The target is the potassium binding protein Kbp from Chloroflexota, possibly a single domain of it.

Target sequence: MLVQRITGDPDTVRATLDDLVEANLRFLADSEPPAPEPQLYTVQSGDSLSRIALQVYGQASLWTIIFEANRDVLSDPSLIRPGQVLVIPPKPA

Starting nanobody, numbered sequentially along the chain: DVQLQASGGGSVQAGGSLRLSCVASQNISNFNYMGWYRQVPGSQRERVALIVKSNTNYAGSVEGRFTISRDNAKNSIYLQMNNLKPEDSAVYYCRAYDYKGYWGQGTQVTVSS

Backbone model:
């Protein structure tokens, strides 16, 4: 957060900006994070569903969430290919 | 339960255009994705176009010719199909997914040379 046109003593302006930044950080820390949103993911060389789940959810074991969302194009969870586009559902709560 | 009603199919000559519509019985902002699929008899259903929030994705065979769009106020998605080819002939289905998948009834598209 930048304040572009605050008038006054430079040291006082800096302290005010620091206070505003700190207040915003405390507000964000007290807020619940927003719900994750679904995204598109293009399979890369060397990917597996569990590696993708680790990357996007932080938990490799959640690969089944990705598999179930993409059963329209995936018959076997081990048979993804580079360039294939998958829907990544929101991480469950 | 979720109901999806697809419409707008018909017969057209090659090079022509059609616009498909799919109306959902529930608020479409609740789905993780929606999309259009097509199937010819004896073949597997093929993913044609997806919409995920503001992002879209297309099968290579239709990219540049087909456009998926969404109207949240009408609980609808659309597929604008331009420069149609005989190989685009199929039954077209819409799909919505949240934690399970829902399919609409098909609408026939027939493109004659």
């Amino acid at each position: 957060m930048l304040v572009q046109r605050i008038t006054g003593d430079p040291d006082t302006v800096r302290a005010t900006l620091d206070d505003l930044v700190e207040a915003n950080l405390r507000f964000l820390a007290d807020s619940e994070p927003p719900a994750p949103e679904p995204q598109l993911y293009t399979v890369q060389s060397g990917d597996s569903l569990s590696r993708i789940a680790l990357q996007v959810y932080g938990q490799a074991s959640l690969w089944t969430i990705i598999f179930e969302a993409n059963r329209d194009v995936l018959s076997d969870p081990s048979l993804i290919r580079p360039g294939q586009v998958l829907v990544i559902p929101p991480k469950p709560a | 339960d979720v109901q999806l009603q697809a419409s707008g199919g018909g017969s057209v000559q090659a090079g022509g255009s059609l616009r498909l519509s799919c109306v959902a019985s529930q608020n479409i902002s609740n789905f993780n994705y929606m999309g259009w699929y097509r199937q010819v008899p004896g073949s597997q259903r093929e993913r044609v176009a997806l919409i995920v929030k503001s992002n879209t994705n297309y099968a290579g065979s239709v990219e540049g010719r087909f456009t998926i769009s969404r109207d949240n106020a009408k609980n609808s998605i659309y597929l604008q199909m331009n420069n149609l080819k005989p190989e685009d002939s199929a039954v077209y289905y819409c799909r919505a997914y949240d934690y399970k998948g829902y399919w609409g009834q098909g609408t026939q598209v027939t493109v004659s040379s």

All structures and binding changes described here are computational predictions, not laboratory measurements.

The first mutant combines V52D and K53R in the nanobody's CDR2, and it is predicted to be severely damaging. In the starting design, Val52 rests against the target's Pro38, Gln39, Leu40 and Val87, while Lys53 touches the target's Glu37 and Pro38. The mutant yields no reliable binding pose. Arginine keeps the charge of lysine, so the likelier culprit is aspartate, whose charge would be costly to bury against a mostly nonpolar patch.

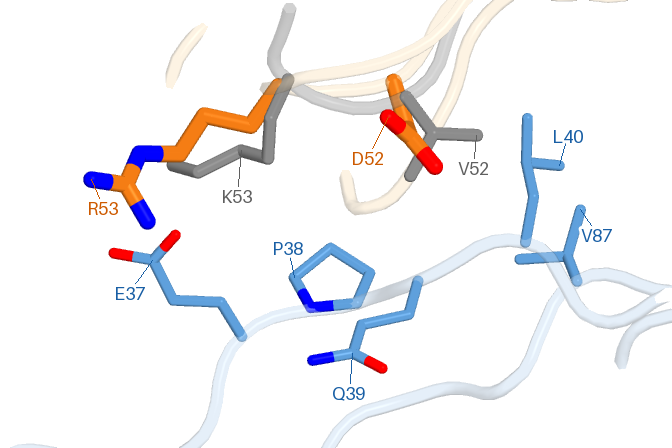
V52D and K53R, laid onto the earlier pose near target residues Glu37 to Leu40 and Val87, with old side chains gray, new ones orange and target residues blue. In every panel, a dashed line is a polar contact in that particular model; a bond that most other predictions lack is treated as absent in the text.

Pairing Y33F in CDR1 with Y97R in CDR3 is predicted to be highly damaging. The nanobody's Tyr33 hydrogen bonds to the target's Asp72 and Ala69 backbone and leans on its Val87. Tyr97 lies against the target's helical residues Glu68 and Ala69, hydrogen bonding to their backbone. Phenylalanine lacks the hydroxyl and arginine lacks the ring, and either loss could explain why the complex is no longer modelled with confidence.

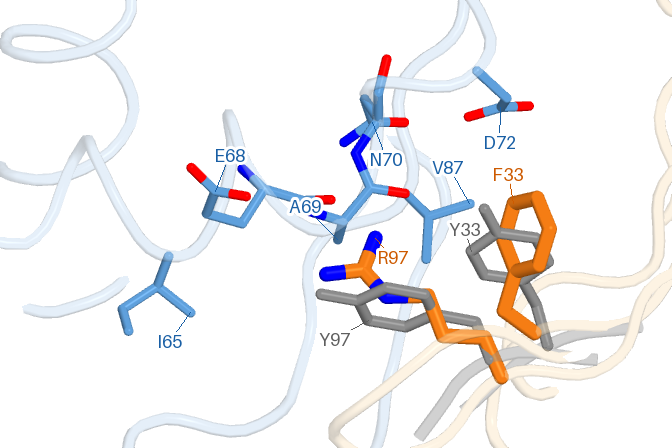
Y33F and Y97R, laid onto the earlier pose near the target's Glu68, Ala69, Asp72 and Val87.

N57I in CDR2, together with Y97I, is predicted to be strongly damaging. The nanobody's Asn57 touches the target's Val85, a nonpolar neighbor that should in principle suit isoleucine. At position 97, however, an isoleucine side chain cannot make tyrosine's hydrogen bonds to the target helix. With no dependable pose to inspect, that explanation remains an inference.

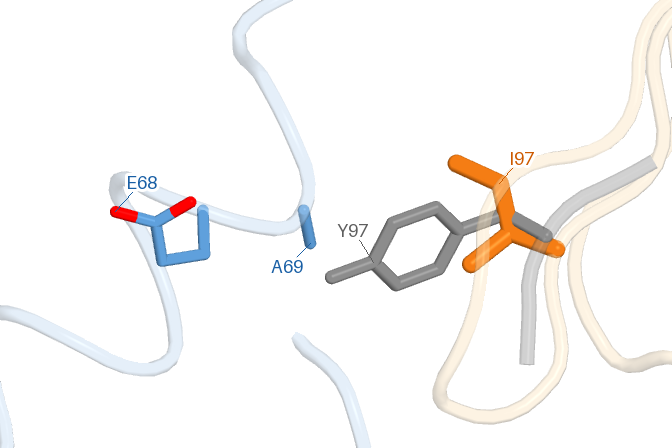
Y97I, laid onto the earlier pose beside the target's Glu68 and Ala69.

The next mutant carries V52Y and N55G, both in CDR2, and the predicted effect is very damaging. The nanobody's Val52 fits among the target's Pro38, Gln39, Leu40 and Val87, whereas Asn55 only grazes the target's Leu40. A tyrosine may be too bulky for the valine's place, and glycine may loosen the loop. No convincing complex emerges to distinguish these possibilities.

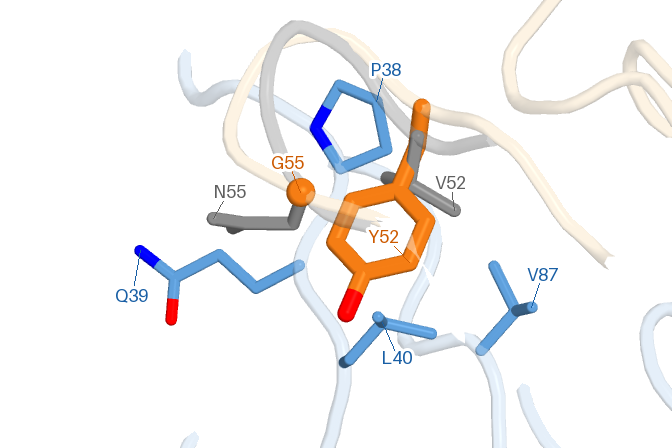
V52Y and N55G, laid onto the earlier pose near the target's Pro38, Gln39, Leu40 and Val87.

Combining N32K in CDR1 with Y97E is predicted to be severely damaging. The nanobody's Asn32 sits against the target's Pro38, which offers a lysine no countercharge. Glutamate at position 97 cannot donate hydrogen bonds to backbone carbonyls, and it would bring a negative charge close to the target's Glu68. Either mismatch could account for the lack of a trustworthy pose.

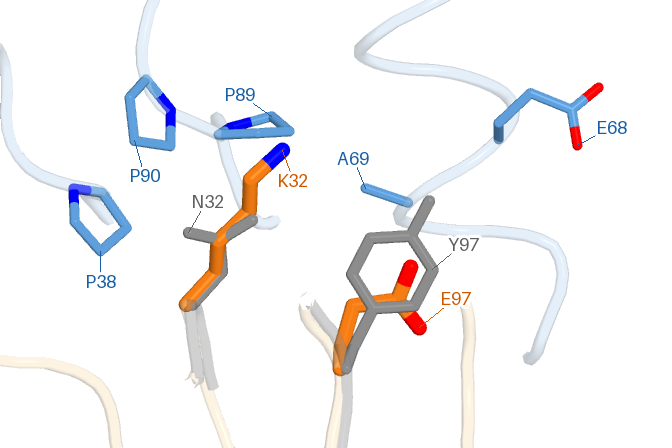
N32K and Y97E, laid onto the earlier pose near the target's Pro38, Glu68, Ala69, Pro89 and Pro90.

In CDR2, L50I plus K53F is predicted to be highly damaging. The nanobody's Leu50 only brushes the target's Leu40 and Val87, and Lys53 lies against the target's Glu37 and Pro38. Isoleucine moves a branch closer to the backbone, while phenylalanine puts a bulky ring beside an acidic residue. The binding mode becomes uncertain, and these modest original contacts do not readily explain so large an effect.

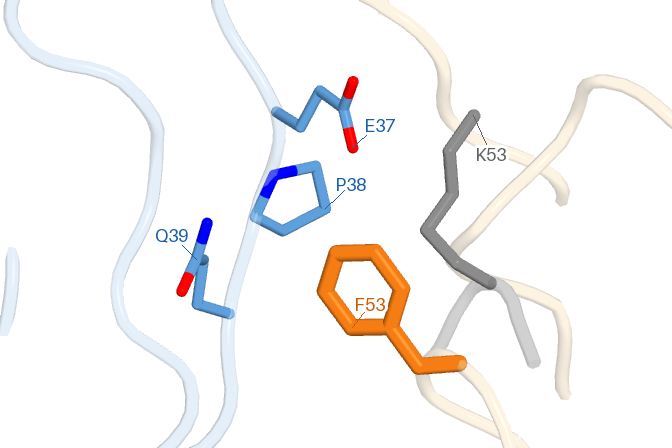
K53F beside the target's Glu37, Pro38 and Gln39.

A mutant with Y33D and Y97K is predicted to be strongly damaging. Both of the nanobody's tyrosines normally reach the target's Ala69 backbone, and without them no credible pose is found. Aspartate at position 33 may be repelled by the target's Asp72. Lysine at position 97 might seem a match for the target's Glu68, but the tyrosine's hydrogen bonds go to the backbone there, so opposite charge need not replace them.

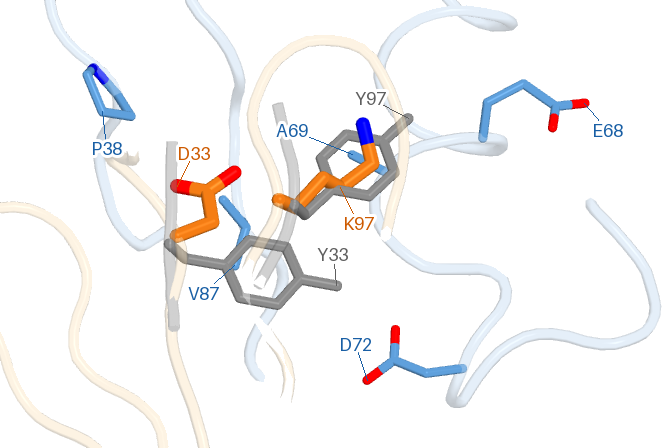
Y33D and Y97K, laid onto the earlier pose near the target's Pro38, Glu68, Ala69, Asp72 and Val87.

The CDR2 mutations S54N and N55Q are together predicted to be advantageous. Position 54 has no consistent target contact before or after. At position 55, where asparagine only skimmed the target's Leu40, glutamine hydrogen bonds to that residue's backbone, probably because it is one methylene longer. Elsewhere, the nanobody's Tyr99 now touches the target's Pro89 and hydrogen bonds to the Pro90 backbone. The pair is not tested separately, and both mutations enter the running best.

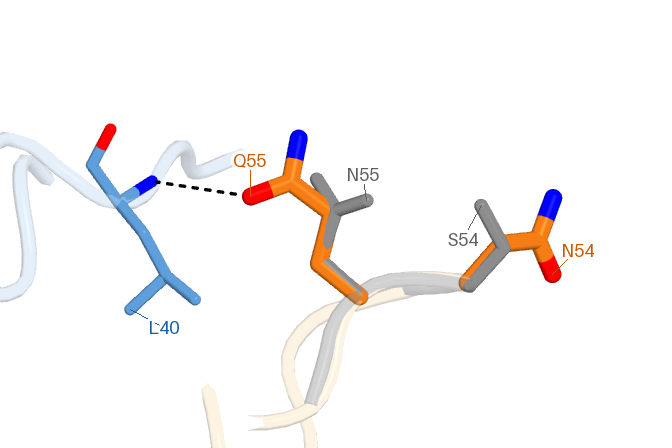
S54N and N55Q near the target's Leu40.

On this new background, Q55L with Y97K is predicted to be severely damaging. A leucine side chain cannot keep the hydrogen bond from the nanobody's Gln55 to the target's Leu40 backbone. Lysine again removes the ring that covers the target's Glu68 and Ala69. No reliable pose results, as with the earlier Y97K mutant, which casts suspicion on position 97 without clearing Q55L.

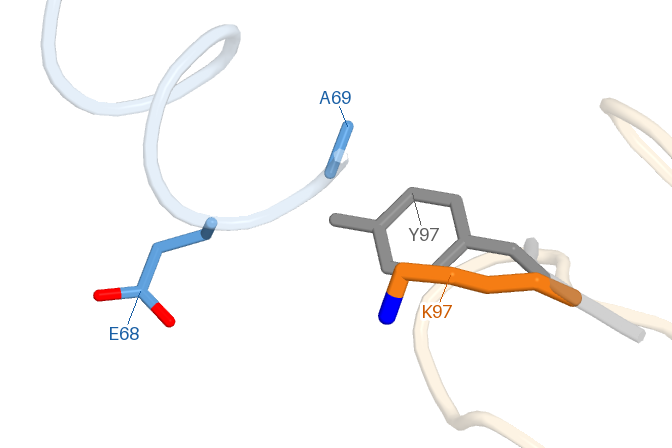
Y97K beside the target's Glu68 and Ala69.

Changing CDR1 with N32K and Y33A is predicted to be very damaging. Lysine replaces an asparagine that rests on the target's Pro38. Alanine strips away nearly all of the nanobody's Tyr33 side chain, which links the target's Ala69, Asp72 and Val87. Losing that link is a plausible reason why the nanobody cannot be confidently placed, though the added charge may contribute.

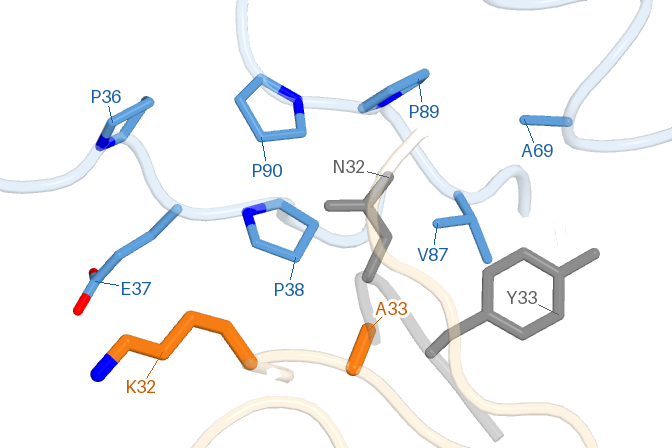
N32K and Y33A near the target's Pro38, Ala69, Val87, Pro89 and Pro90.

For Y33L combined with L50F, the prediction is highly damaging. Leucine at position 33 could still offer a nonpolar surface to the target's Val87, but not tyrosine's hydrogen bonds to the target's Ala69 and Asp72. Phenylalanine adds bulk where the nanobody's Leu50 lightly meets the target's Leu40 and Val87. The pose is too uncertain to separate lost bonds from possible crowding.

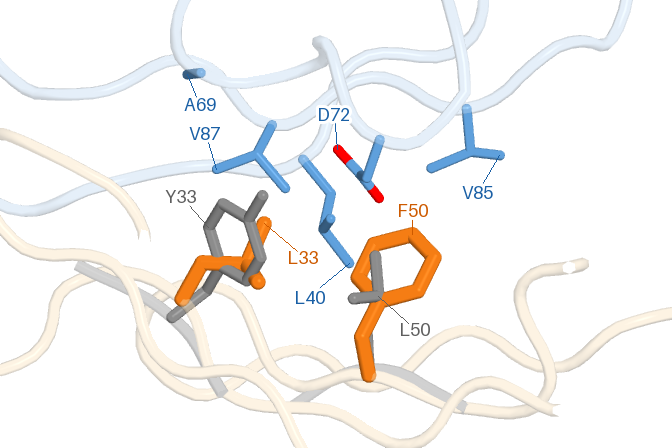
Y33L and L50F, laid onto the earlier pose near the target's Leu40, Ala69, Asp72, Val85 and Val87.

N30S in CDR1, paired with Q55S, is predicted to be damaging. Position 30 makes no steady target contact with either side chain. The nanobody's Ser55 still touches the target's Leu40 but lacks glutamine's hydrogen bond, and Tyr99 loses its hold on the target's Pro89 and Pro90. This roughly undoes the contacts gained with S54N and N55Q, suggesting that reach matters at position 55.

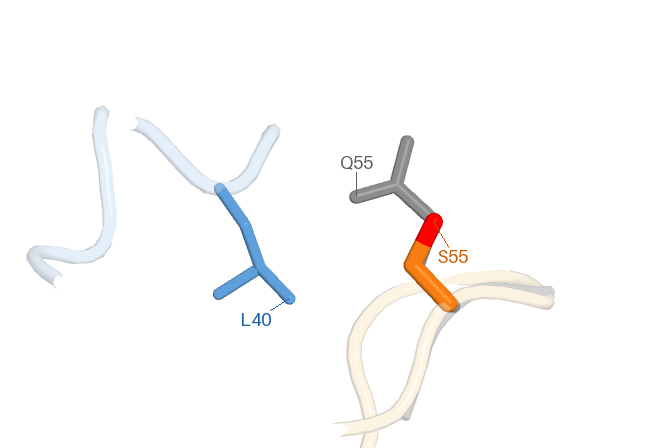
Q55S beside the target's Leu40.

The single mutation N57W in CDR2 is predicted to be advantageous. Both the old asparagine and the new tryptophan lie against Val85, on a target strand, so the partner is unchanged. The likely difference is the quality of that contact, since a broad indole ring can cover a nonpolar side chain better than a small amide can. Here the gain belongs to one mutation, and Trp57 joins the running best.

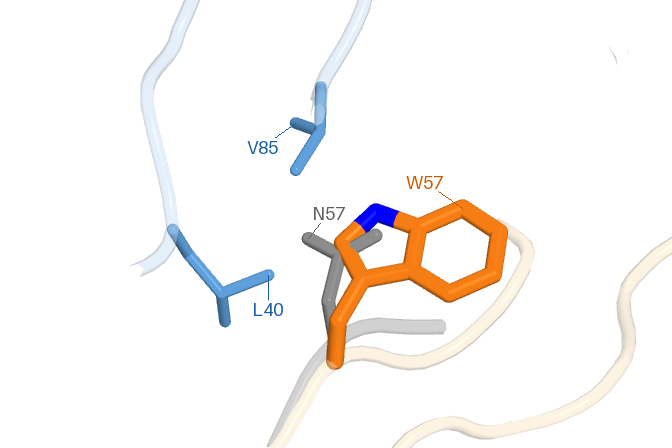
N57W near the target's Leu40 and Val85.

Introducing N32Y and V52A is predicted to be damaging. The nanobody's Tyr32 settles against the target's Pro89 and Pro90, which Asn32 only brushes in the running best. Ala52 keeps the target's Gln39 and Leu40 but no longer reaches its Pro38 or Val87. The backbone of the nanobody's Lys53 gains a hydrogen bond to the target's Gln39, while its contact with the target's Glu37 disappears. The nanobody's Tyr33 also loses its hydrogen bonds, so the new contacts seem to come at the expense of more valuable ones.

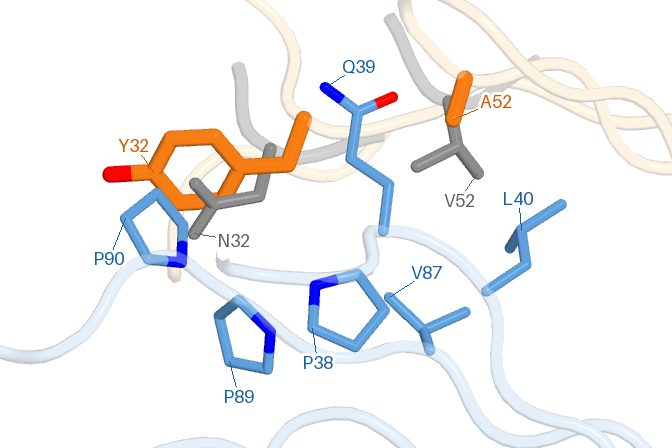
N32Y and V52A near the target's Pro38, Gln39, Leu40, Val87, Pro89 and Pro90.

T56E in CDR2 with Y97H is predicted to be strongly damaging. Position 56 only grazes the target's Leu40, whether as threonine or glutamate. The nanobody's His97 retains contact with the target's Ala69 but gives up the packing on Glu68 and the backbone hydrogen bonds. The nanobody's Val52 also parts from the target's Val87, and Tyr99 from the target's Pro89 and Pro90. Histidine is aromatic and polar, but apparently too short to stand in for tyrosine.

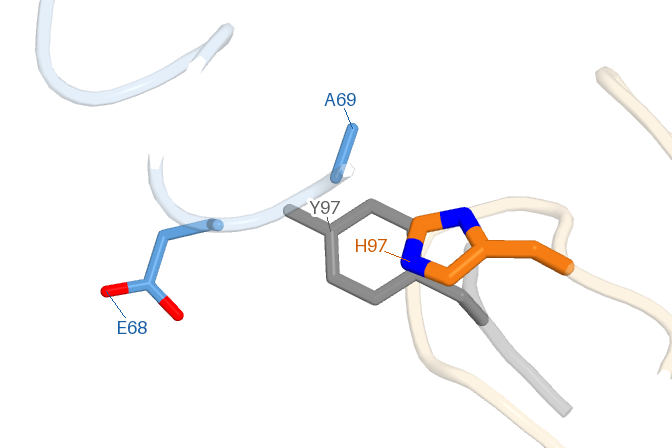
Y97H beside the target's Glu68 and Ala69.

A mutant combining V52A with the reversion W57N is predicted to be severely damaging. The nanobody's Ala52 now touches only the target's Gln39, and Asn57 meets the target's Val85 with a smaller side chain. The backbones of the nanobody's Lys53 and Asn54 gain hydrogen bonds to the target's Gln39, while Lys53 leaves the target's Glu37. Giving up tryptophan removes an established predicted gain, and the new bonds do not appear to offset the thinner nonpolar packing.

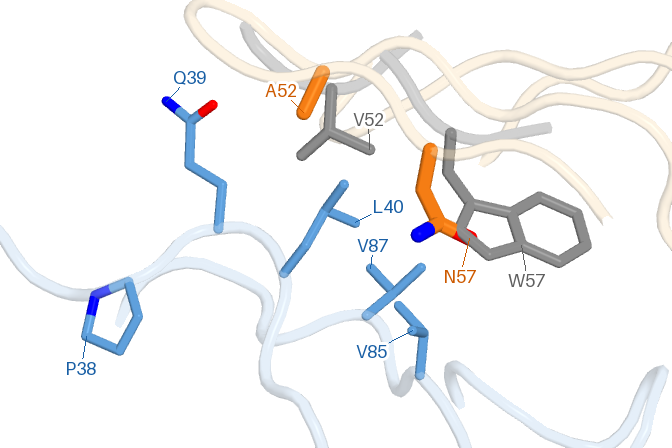
V52A and W57N near the target's Pro38, Gln39, Leu40, Val85 and Val87.

On its own, Y33N is predicted to be highly damaging. The nanobody's Asn33 still touches the target's Val87, but the hydrogen bonds to the target's Asp72 and Ala69 backbone are gone. This mutant isolates the importance of Tyr33, which the paired mutations could only suggest. Being polar is evidently not enough, probably because the ring is needed to hold the hydroxyl out at the right distance.

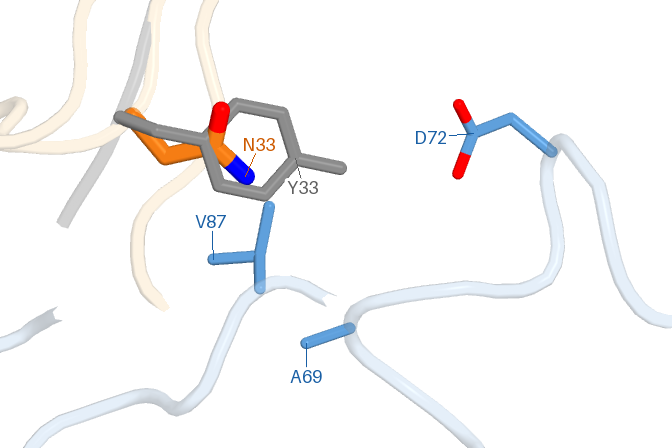
Y33N near the target's Ala69, Asp72 and Val87.

Together, N32V and K53G are predicted to be advantageous. The nanobody's Val32 nestles against the target's Pro38, Pro89 and Pro90, where asparagine made only glancing contact. Gly53 gives up lysine's contact with the target's Glu37 and just skims its Pro38, and the nanobody's Tyr99 lets go of the target's Pro89 and Pro90. A compact nonpolar side chain plausibly suits these proline rings, though glycine may also help by letting CDR2 adjust. Both mutations are kept.

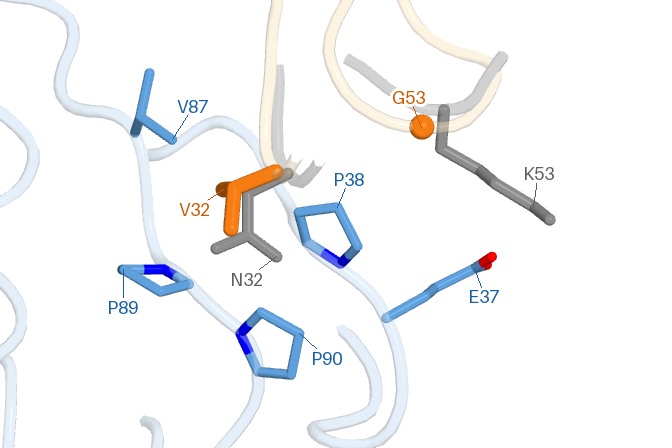
N32V and K53G near the target's Glu37, Pro38, Val87, Pro89 and Pro90.

This last mutant is the best design overall, carrying N32V, K53G, S54N, N55Q and N57W. It has a confidently modelled interface and is predicted to bind far better than the starting nanobody.

Final sequence: DVQLQASGGGSVQAGGSLRLSCVASQNISNFVYMGWYRQVPGSQRERVALIVGNQTWYAGSVEGRFTISRDNAKNSIYLQMNNLKPEDSAVYYCRAYDYKGYWGQGTQVTVSS

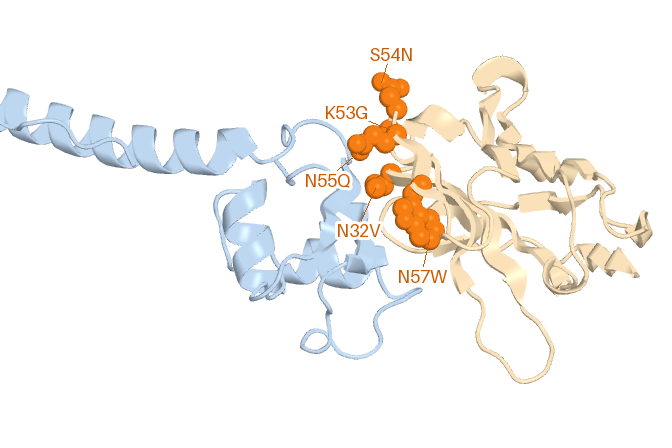
The final complex, with the target pale blue, the nanobody pale orange and side chains that differ from the start shown as orange spheres.

Against this target, the predictions favor keeping a polar core aimed at the Glu68 to Asp72 stretch. The nanobody's Tyr33 bonds to the target's Ala69 backbone and Asp72, and Tyr97 to the backbone of the target's Glu68 and Ala69. Every mutant replacing either tyrosine fares much worse, although only position 33 is tested alone. Framework residues, never mutated here, complete this core. The nanobody's Tyr37 hydrogen bonds to the target's Asp72, while Arg47 forms a salt bridge with it, hydrogen bonds to the target's Asn70 and Val85 backbone, and touches its Val73.

Around that core, the predictions favor nonpolar side chains of fitting size: valine at nanobody position 52 against the target's Pro38 to Leu40 and Val87, tryptophan at 57 over the target's Val85 and, with the caveat of a paired mutation, valine at 32 against the target's prolines. Glutamine is the preferred residue at 55, though in the final model it simply rests on the target's Leu40. That model also does without the Lys53 and Tyr99 contacts, so these appear dispensable. The predictions argue against shrinking, enlarging or charging position 52, putting lysine at 32, and trading either core tyrosine for a charge that merely looks complementary.